# Mutations at a Nanobody Interface with a Bacterial Cyclase

## Starting design and its placement

The target was a bacterial cyclase, and the binder was a 115-residue nanobody. Residues are numbered sequentially along each chain. All structures and outcomes here were computed, not measured, so whether any of these designs binds is unknown.

Target sequence: MATAIIEHWLEDYDRWLKVYTEHGPARVAAGMAGATVNQDVNDPNHAYVIKKDADLAAFKAFMDNPELKELMQAAGVKDIRVHIIGEGSVHDG

Starting binder sequence: QVQLQESGGGLVQAGGSLRLSCAASGSISSLSFRTWYRQAPGKQREWVATMSPRGTKYYASSVEGRFTLSRDNAKNTVYLQMNSLKPEDTAVYYCNLFTPDDTYWGQGTQVTVSS

Backbone model:
């Protein structure tokens, strides 16, 4: 299990968010539900989709789907950057 | 513009079957997803099943194995075959069509499953 962080650079956040929301069933079916959508505080068209406890094989299969790539392009996704990071720890202070 | 027309709802006894239809008319994008939702009285609307543009079928866990999607591209129609119906399947069923540009809803069709 890992945390996946997918940076998105978008033409229009609100238009993209509508498509992202409607595509929810595909994420549920792929085991990719429950991610948060987080906007950069200075750029509303720069968003971070964060999925904790991702199964990496399921994540790779979901992200490699040509239909998702077509949908992202049509939704105005200009670029993405994927980060795969380990489980976090809590430290005082 | 797209218009959606549901049909096939009705009253059926538990264990029975119904087939819902959702016919779409107008200018339909090749990148359209066709989805069924349902809403029982006093409950939030619940996802049931989705057909992707390329024909991949997704089902909610509560209906998988009992409900089957199919489509007739010549008629721009998707079907939901509902078998082994249970009283908890009672709801208004809505079809939905979404594209990157727009989302469309049908008016809904009532399905009532009696015990």
């Amino acid at each position: 299990m890992a945390t996946a962080i997918i940076e998105h650079w978008l033409e229009d956040y609100d238009r993209w968010l509508k498509v992202y929301t409607e595509h929810g069933p595909a994420r549920v079916a792929a085991g990719m539900a429950g991610a948060t959508v987080n906007q950069d505080v200075n750029d509303p068209n720069h968003a971070y989709v964060i999925k904790k406890d991702a199964d990496l094989a399921a994540f790779k299969a979901f992200m490699d789907n040509p239909e998702l790539k077509e949908l992202m392009q049509a939704a105005g996704v200009k670029d993405i950057r994927v980060h795969i990071i380990g489980e976090g720890s809590v430290h005082d202070g | 513009q797209v218009q959606l027309q549901e049909s096939g709802g009705g009253l059926v006894q538990a264990g029975g079957s119904l087939r819902l239809s959702c016919a779409a008319s107008g200018s339909i994008s090749s990148l359209s997803f066709r989805t069924w939702y349902r809403q029982a009285p006093g409950k939030q609307r619940e996802w049931v099943a989705t057909m992707s543009p390329r024909g991949t079928k997704y089902y909610a866990s509560s209906v998988e194995g009992r409900f089957t999607l199919s489509r007739d591209n010549a008629k721009n129609t998707v079907y939901l075959q509902m078998n082994s119906l249970k009283p908890e399947d009672t709801a208004v069923y809505y079809c939905n069509l979404f594209t990157p540009d727009d989302t469309y809803w049908g008016q809904g069709t009532q399905v009532t499953v009696s015990s």

The nanobody was modelled against two helical stretches of the target, Arg15 to Ala29 and Pro66 to Ala75. In CDR1, Leu31 lay against the target's Glu70 and Leu71, and Phe33 against His23 and Leu71. Framework Trp47 covered Pro25 and Val28. In CDR2, Ser52 hydrogen-bonded to Glu67, Pro53 touched Glu67, Arg54 paired with Glu70 and also contacted Pro66 and Glu67, and Tyr58 rested on Ala26 and Ala29. In CDR3, Phe98 met Val19, Glu22 and His23, Pro100 met Leu71 and Ala74, and Thr103 hydrogen-bonded to Glu22.

Each round was compared with the parent, meaning the best design up to that point.

## Round 1: arginine in place of Ser52

Carrying arginine in place of Ser52, the complex was predicted to be far less stable than the parent, which was kept. Ser52 had hydrogen-bonded to the target's Glu67; the arginine had no reliable modelled position. Its positive charge should suit Glu67, so its much greater size is the likelier problem.

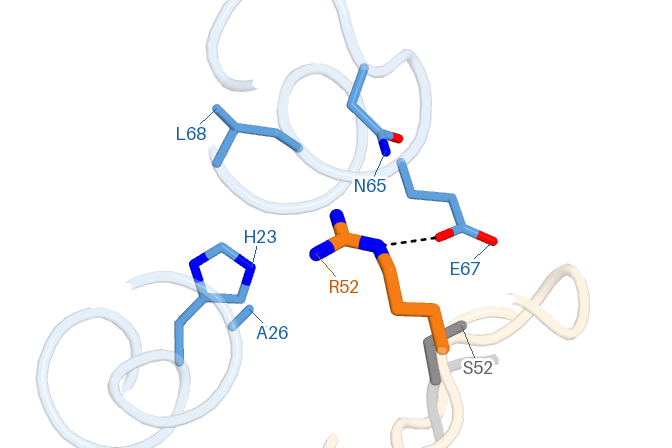
Close-up of arginine (orange) in place of Ser52 (gray), with target residues His23, Ala26, Asn65, Glu67 and Leu68 in blue. Throughout, dashed lines are the polar contacts of just the one model drawn; the text goes by what most predictions agree on, which may be fewer bonds.

## Round 2: lysine in place of Ser52, tyrosine in place of Pro53, methionine in place of Tyr58

These three CDR2 mutations, when compared with the parent, produced much looser predicted binding, and none was carried forward. They replaced the hydrogen bond from Ser52 to Glu67, the contact of Pro53 with Glu67, and that of Tyr58 with Ala26 and Ala29. The model placed none of the new side chains dependably. Lysine, like arginine, is far bulkier than serine, but the blame cannot be divided among the three.

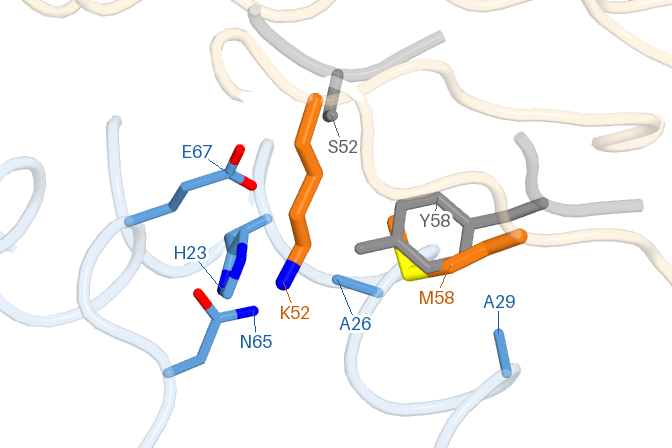
Close-up of methionine in place of Tyr58 and lysine in place of Ser52, with target residues His23, Ala26, Ala29, Asn65 and Glu67.

## Round 3: valine in place of Tyr58, isoleucine in place of Thr99, threonine in place of Pro100

Were the binder to take on these three mutations, the predicted result would be a large loss of binding; the parent stayed. Tyr58 had covered Ala26 and Ala29, and Pro100 had touched Leu71 and Ala74, while Thr99 had no lasting contact. The new arrangement was too uncertain to read. Threonine's added polarity may suit Leu71 and Ala74 poorly, though this round does not isolate it.

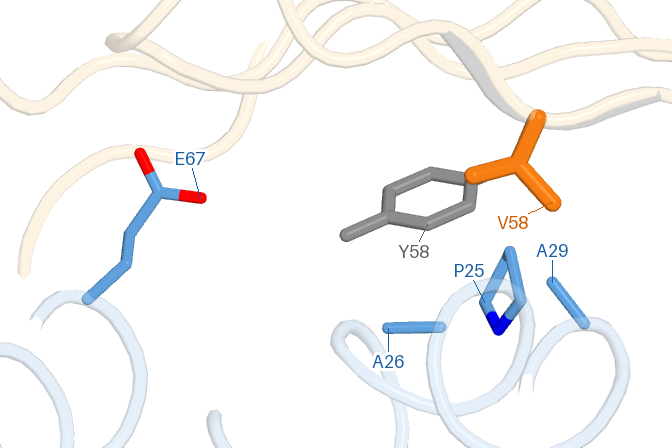
Close-up of valine in place of Tyr58, laid onto the earlier design's pose, with target residues Pro25, Ala26, Ala29 and Glu67.

## Round 4: isoleucine in place of Leu31, leucine in place of Phe33, arginine in place of Tyr58

Carrying these three mutations, the complex was predicted to be far less stable than the parent, which was retained. Leu31 had contacted Glu70 and Leu71, Phe33 had contacted His23 and Leu71, and Tyr58 had contacted two alanines. No replacement could be located with confidence. Leucine removed the aromatic ring beside His23, a plausible but unisolated cost.

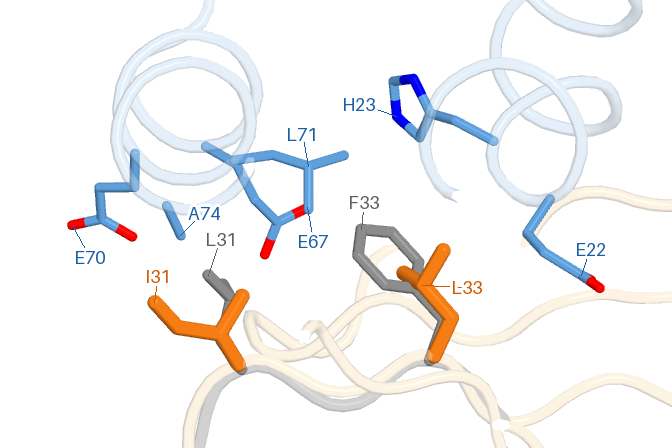
Close-up of leucine in place of Phe33 and isoleucine in place of Leu31, laid onto the earlier design's pose, with target residues Glu22, His23, Glu67, Glu70, Leu71 and Ala74.

## Round 5: arginine in place of Pro53, isoleucine in place of Pro100

Arginine in place of Pro53 with isoleucine in place of Pro100, when compared with the parent, produced much looser predicted binding, and both were dropped. Pro53 had touched Glu67, and Pro100 had sat on Leu71 and Ala74. Neither arginine's charge nor isoleucine's greasy character is an obvious mismatch there. With no trustworthy placement, the cause remains open.

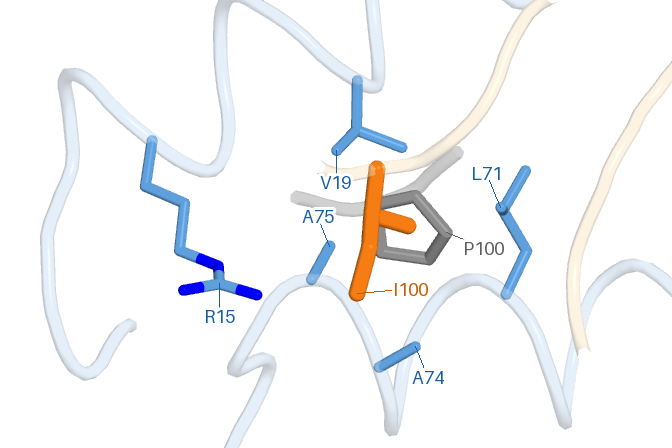
Close-up of isoleucine in place of Pro100, with target residues Arg15, Val19, Leu71, Ala74 and Ala75.

## Round 6: leucine in place of Phe98

Were the binder to take on leucine in place of Phe98, the predicted result would be a large loss of binding, so phenylalanine stayed. Phe98 had met Val19, Glu22 and His23 on the target; leucine's position was unreliable. As this was a single mutation, the loss belongs to it, probably because leucine lacks the broad aromatic ring.

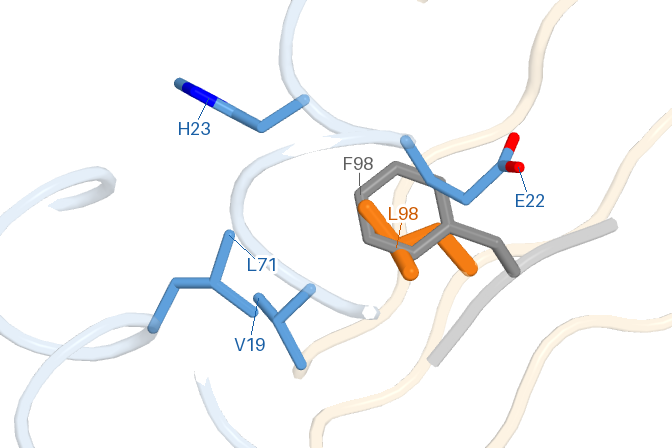
Close-up of leucine in place of Phe98, with target residues Val19, Glu22, His23 and Leu71.

## Round 7: aspartate in place of Thr103

Carrying aspartate in place of Thr103, the complex was predicted to be far less stable than the parent, which was kept. Thr103 had hydrogen-bonded to the target's Glu22 and lain against it. Aspartate brought a second negative charge to that spot, and repulsion probably explains why no dependable placement emerged.

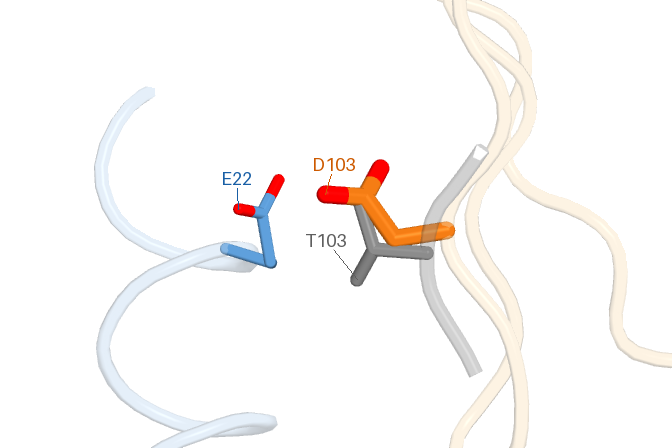
Close-up of aspartate in place of Thr103, with target residue Glu22.

## Round 8: tyrosine in place of Phe33

Tyrosine in place of Phe33, when compared with the parent, produced tighter predicted binding, and the mutant became the new parent. Tyr33 kept the contacts with His23 and Leu71, while Pro53 lost most of its contact with Glu67. The aromatic ring was preserved and a hydroxyl added, but the listed contacts do not show where the gain arose.

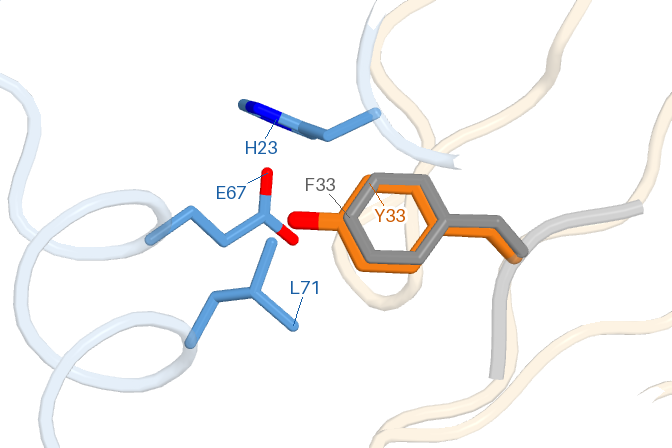
Close-up of tyrosine in place of Phe33, with target residues His23, Glu67 and Leu71.

## Round 9: valine in place of Tyr33, tyrosine in place of Thr50

Were the binder to take on valine in place of Tyr33 and tyrosine in place of Thr50, the predicted result would be a large loss of binding; neither was kept. Tyr50 gained a hydrogen bond to His23 and contact with Pro25, which Thr50 had only grazed. Val33, however, lost both His23 and Leu71, probably because it is too small to replace the ring. Phe98 also shifted from His23 toward Lys18 and Val19, and Thr103 lost its hydrogen bond to Glu22.

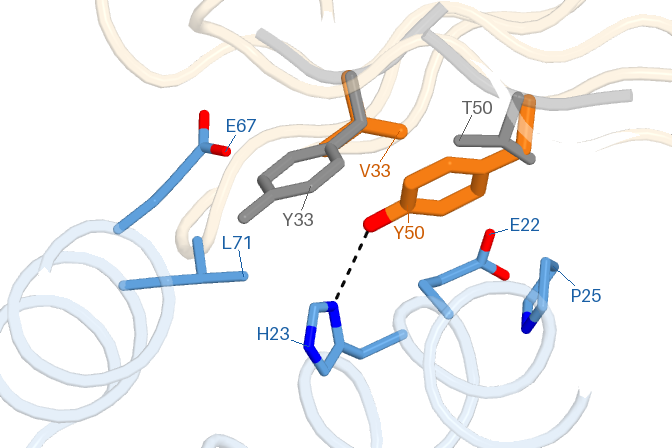
Close-up of tyrosine in place of Thr50 and valine in place of Tyr33, with target residues Glu22, His23, Pro25, Glu67 and Leu71.

## Round 10: valine in place of Pro100

Carrying valine in place of Pro100, the complex was predicted to be about as stable as the parent, and proline was retained. Pro100 had contacted Leu71 and Ala74; Val100 contacted Val19, Ala74 and Ala75. One small nonpolar residue replaced another, which likely explains the even result.

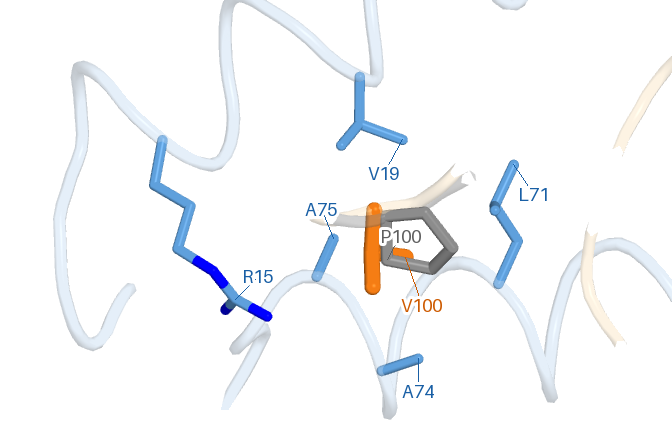
Close-up of valine in place of Pro100, with target residues Arg15, Val19, Leu71, Ala74 and Ala75.

## Round 11: alanine in place of Ser32, isoleucine in place of Thr56, phenylalanine in place of Tyr58

These three mutations, when compared with the parent, produced much looser predicted binding, and all were discarded. Phe58 kept Ala29 but lost Ala26. Position 32 had no lasting contact before or after, and position 56 only grazed Glu67 in both designs. Such small changes do not account for so large a loss.

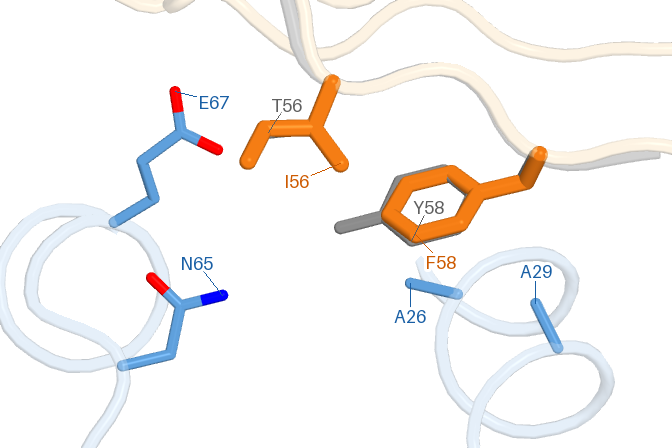
Close-up of phenylalanine in place of Tyr58 and isoleucine in place of Thr56, with target residues Ala26, Ala29, Asn65 and Glu67.

## Round 12: asparagine in place of Pro53, histidine in place of Gly55, glutamine in place of Pro100

Were the binder to take on these three mutations, the predicted result would be a large loss of binding; the parent stayed. Pro53 had made only slight contact with Glu67, Gly55 none that lasted, and Pro100 had covered Leu71 and Ala74. The replacements had no dependable positions. Polar glutamine probably suits that nonpolar patch poorly, although the other two mutations may have contributed.

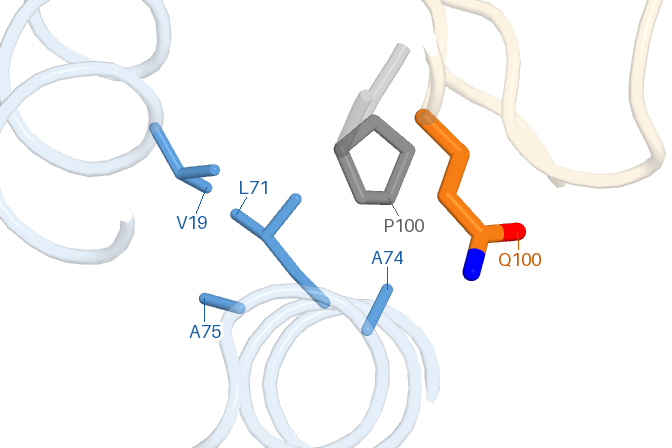
Close-up of glutamine in place of Pro100, with target residues Val19, Leu71, Ala74 and Ala75.

## Round 13: glutamate in place of Thr50, aspartate in place of Ser52

Carrying glutamate in place of Thr50 and aspartate in place of Ser52, the complex was predicted to be far less stable than the parent, which was kept. Thr50 had grazed Pro25, and Ser52 had hydrogen-bonded to Glu67. Neither acid was placed reliably. Aspartate near Glu67 likely brought repulsion, but the two effects were not separated.

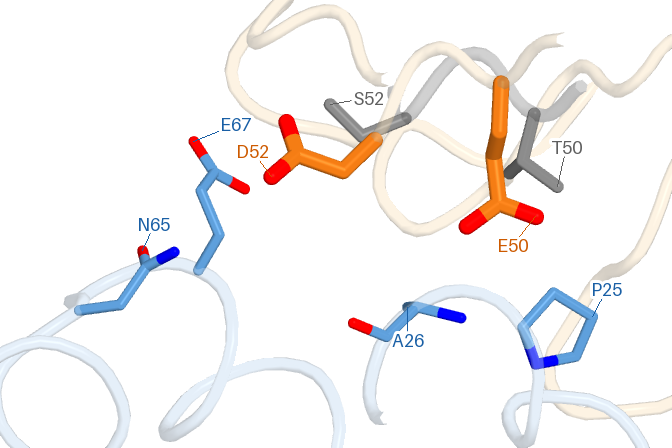
Close-up of glutamate in place of Thr50 and aspartate in place of Ser52, with target residues Pro25, Ala26, Asn65 and Glu67.

## Round 14: isoleucine in place of Thr50, lysine in place of Arg54

Isoleucine in place of Thr50 with lysine in place of Arg54, when compared with the parent, produced tighter predicted binding, and both were carried forward. Ile50 settled against Pro25, a sensible nonpolar match. Lys54 kept its backbone hydrogen bond and contact with Glu67 but lost Arg54's salt bridge to Glu70 and contact with Pro66. Elsewhere, Leu31 gained Glu70, and the backbones of Thr99 and Asp102 gained hydrogen bonds to Lys18. The mutations' separate shares are unknown.

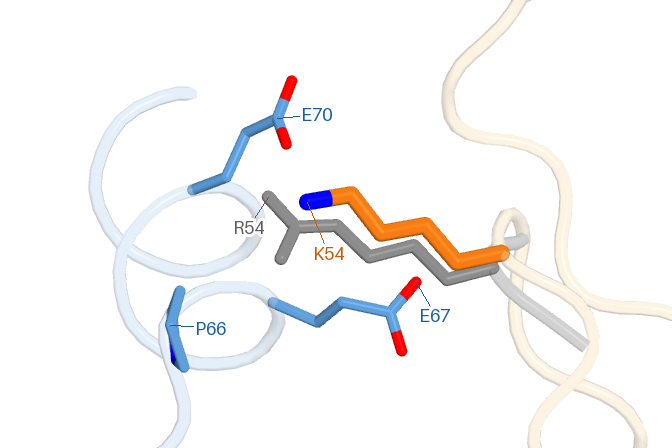
Close-up of lysine in place of Arg54, with target residues Pro66, Glu67 and Glu70.

## Round 15: leucine in place of Lys54, glutamate in place of Thr103

Were the binder to take on leucine in place of Lys54 and glutamate in place of Thr103, the predicted result would be a large loss of binding; neither was kept. Leu54 preserved the contacts with Glu67. Thr103 had hydrogen-bonded to Lys18 and Glu22, whereas Glu103 set like charges together at Glu22, a probable source of trouble. The backbone hydrogen bonds from Thr99 and Asp102 to Lys18 also vanished, as did Tyr58's contact with Ala26.

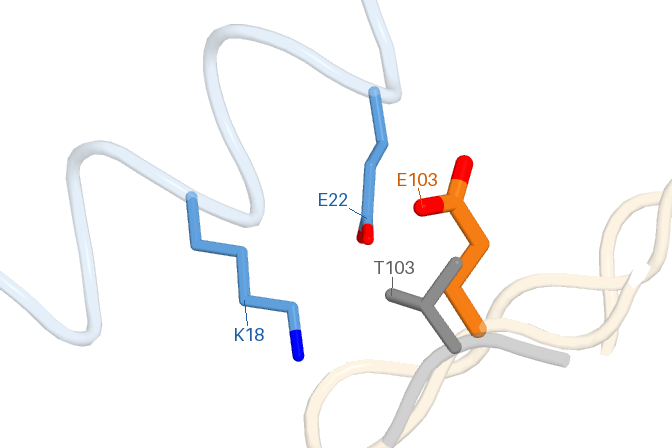
Close-up of glutamate in place of Thr103, with target residues Lys18 and Glu22.

## Round 16: arginine in place of Lys54, glycine in place of Tyr58, valine in place of Pro100

Carrying these three mutations, the complex was predicted to be more stable than the parent, and all three were carried forward. Arg54 kept its backbone hydrogen bond to Glu67 and added salt bridges to Glu67 and Glu70, a natural charge match. Gly58 gave up Tyr58's contact with Ala26 and nearly all of that with Ala29, while Ile50 gained Ala26. Val100 exchanged Leu71 for Arg15, Val19 and Ala75, kept Ala74, and formed a backbone hydrogen bond to Lys18. No single mutation can claim the gain.

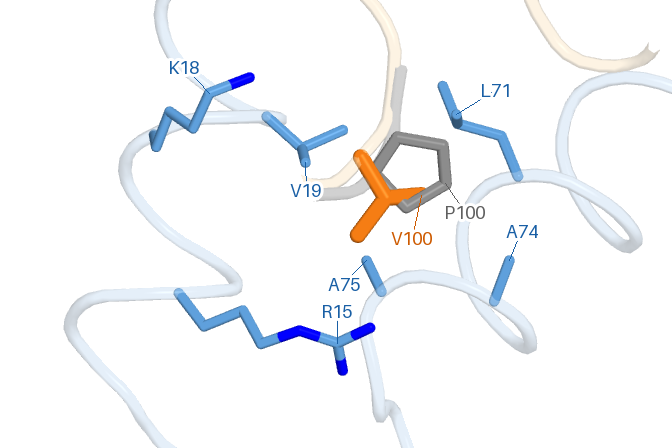
Close-up of valine in place of Pro100, with target residues Arg15, Lys18, Val19, Leu71, Ala74 and Ala75.

## Round 17: glutamate in place of Arg54, phenylalanine in place of Tyr59, leucine in place of Phe98

These three mutations, when compared with the parent, produced much looser predicted binding, and none was kept. Arg54 had bridged Glu67 and Glu70, Tyr59 had grazed Ala29, and Phe98 had covered Glu22 and His23. No new side chain had a reliable position. Glutamate reversed the charge facing two acids, a likely liability, and leucine at 98 had already failed alone in the predictions.

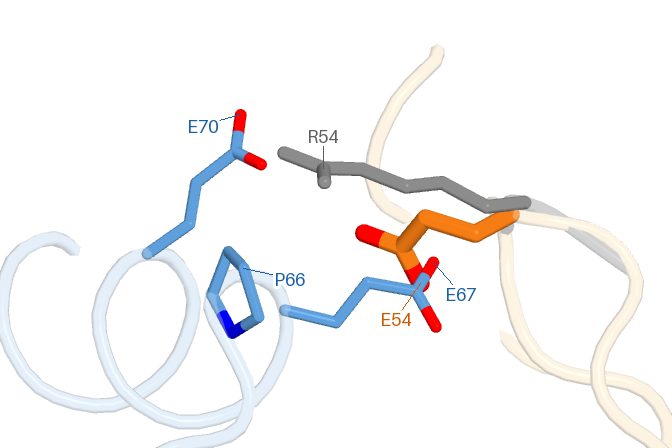
Close-up of glutamate in place of Arg54, laid onto the earlier design's pose, with target residues Pro66, Glu67 and Glu70.

## The best design

The parent from round 16 remained the best. It differs from the starting design by tyrosine in place of Phe33, isoleucine in place of Thr50, glycine in place of Tyr58 and valine in place of Pro100; position 54 is again arginine. Its binding was predicted to be far better than the starting design's, with a confidently modelled interface that also included a salt bridge from Asp101 to the target's Arg15.

Final binder sequence: QVQLQESGGGLVQAGGSLRLSCAASGSISSLSYRTWYRQAPGKQREWVAIMSPRGTKGYASSVEGRFTLSRDNAKNTVYLQMNSLKPEDTAVYYCNLFTVDDTYWGQGTQVTVSS

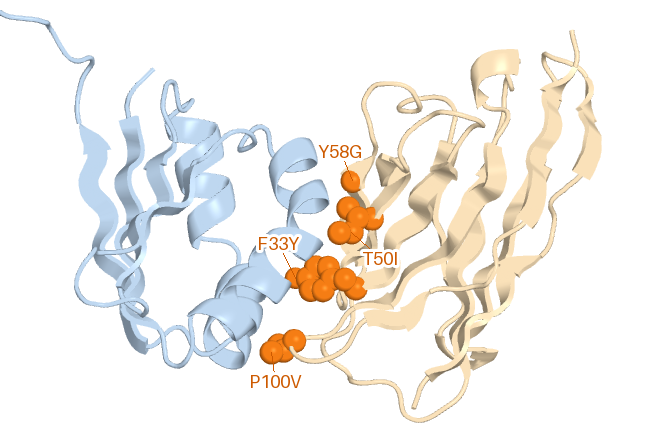
The whole final complex, with the target in pale blue, the binder in pale orange, and the side chains that differ from the start as orange spheres.

## What this target favors in a binder

The predictions favor an aromatic residue at binder positions 33 and 98, beside the target's His23. At 98 the evidence is direct, since leucine alone brought a large predicted loss. At 33, tyrosine improved on phenylalanine, while leucine and valine failed only in combinations.

Position 103 should stay neutral and able to hydrogen-bond, as threonine is: aspartate failed alone near Glu22, and glutamate failed alongside another mutation. Position 52 favors small, polar serine near Glu67. Arginine failed there alone, and lysine and aspartate failed in company.

Position 54 suits a positive charge facing Glu67 and Glu70. Arginine and lysine both appeared in improved designs, whereas leucine and glutamate appeared only in combinations that fared far worse.

Position 50 appears to favor nonpolar isoleucine against Pro25 and Ala26, though it was never tested alone. Position 100 accepts proline or valine; polar threonine and glutamine appeared only in losing combinations, but so did isoleucine, so greasiness is no guarantee.

Position 58 remains unsettled. Glycine was part of an improved design, while methionine, valine, arginine and phenylalanine all occurred in poor combinations, so a large side chain there does not seem essential. Above all, the predictions advise against adding negative charge near Glu22, Glu67 and Glu70, and against bulk at position 52.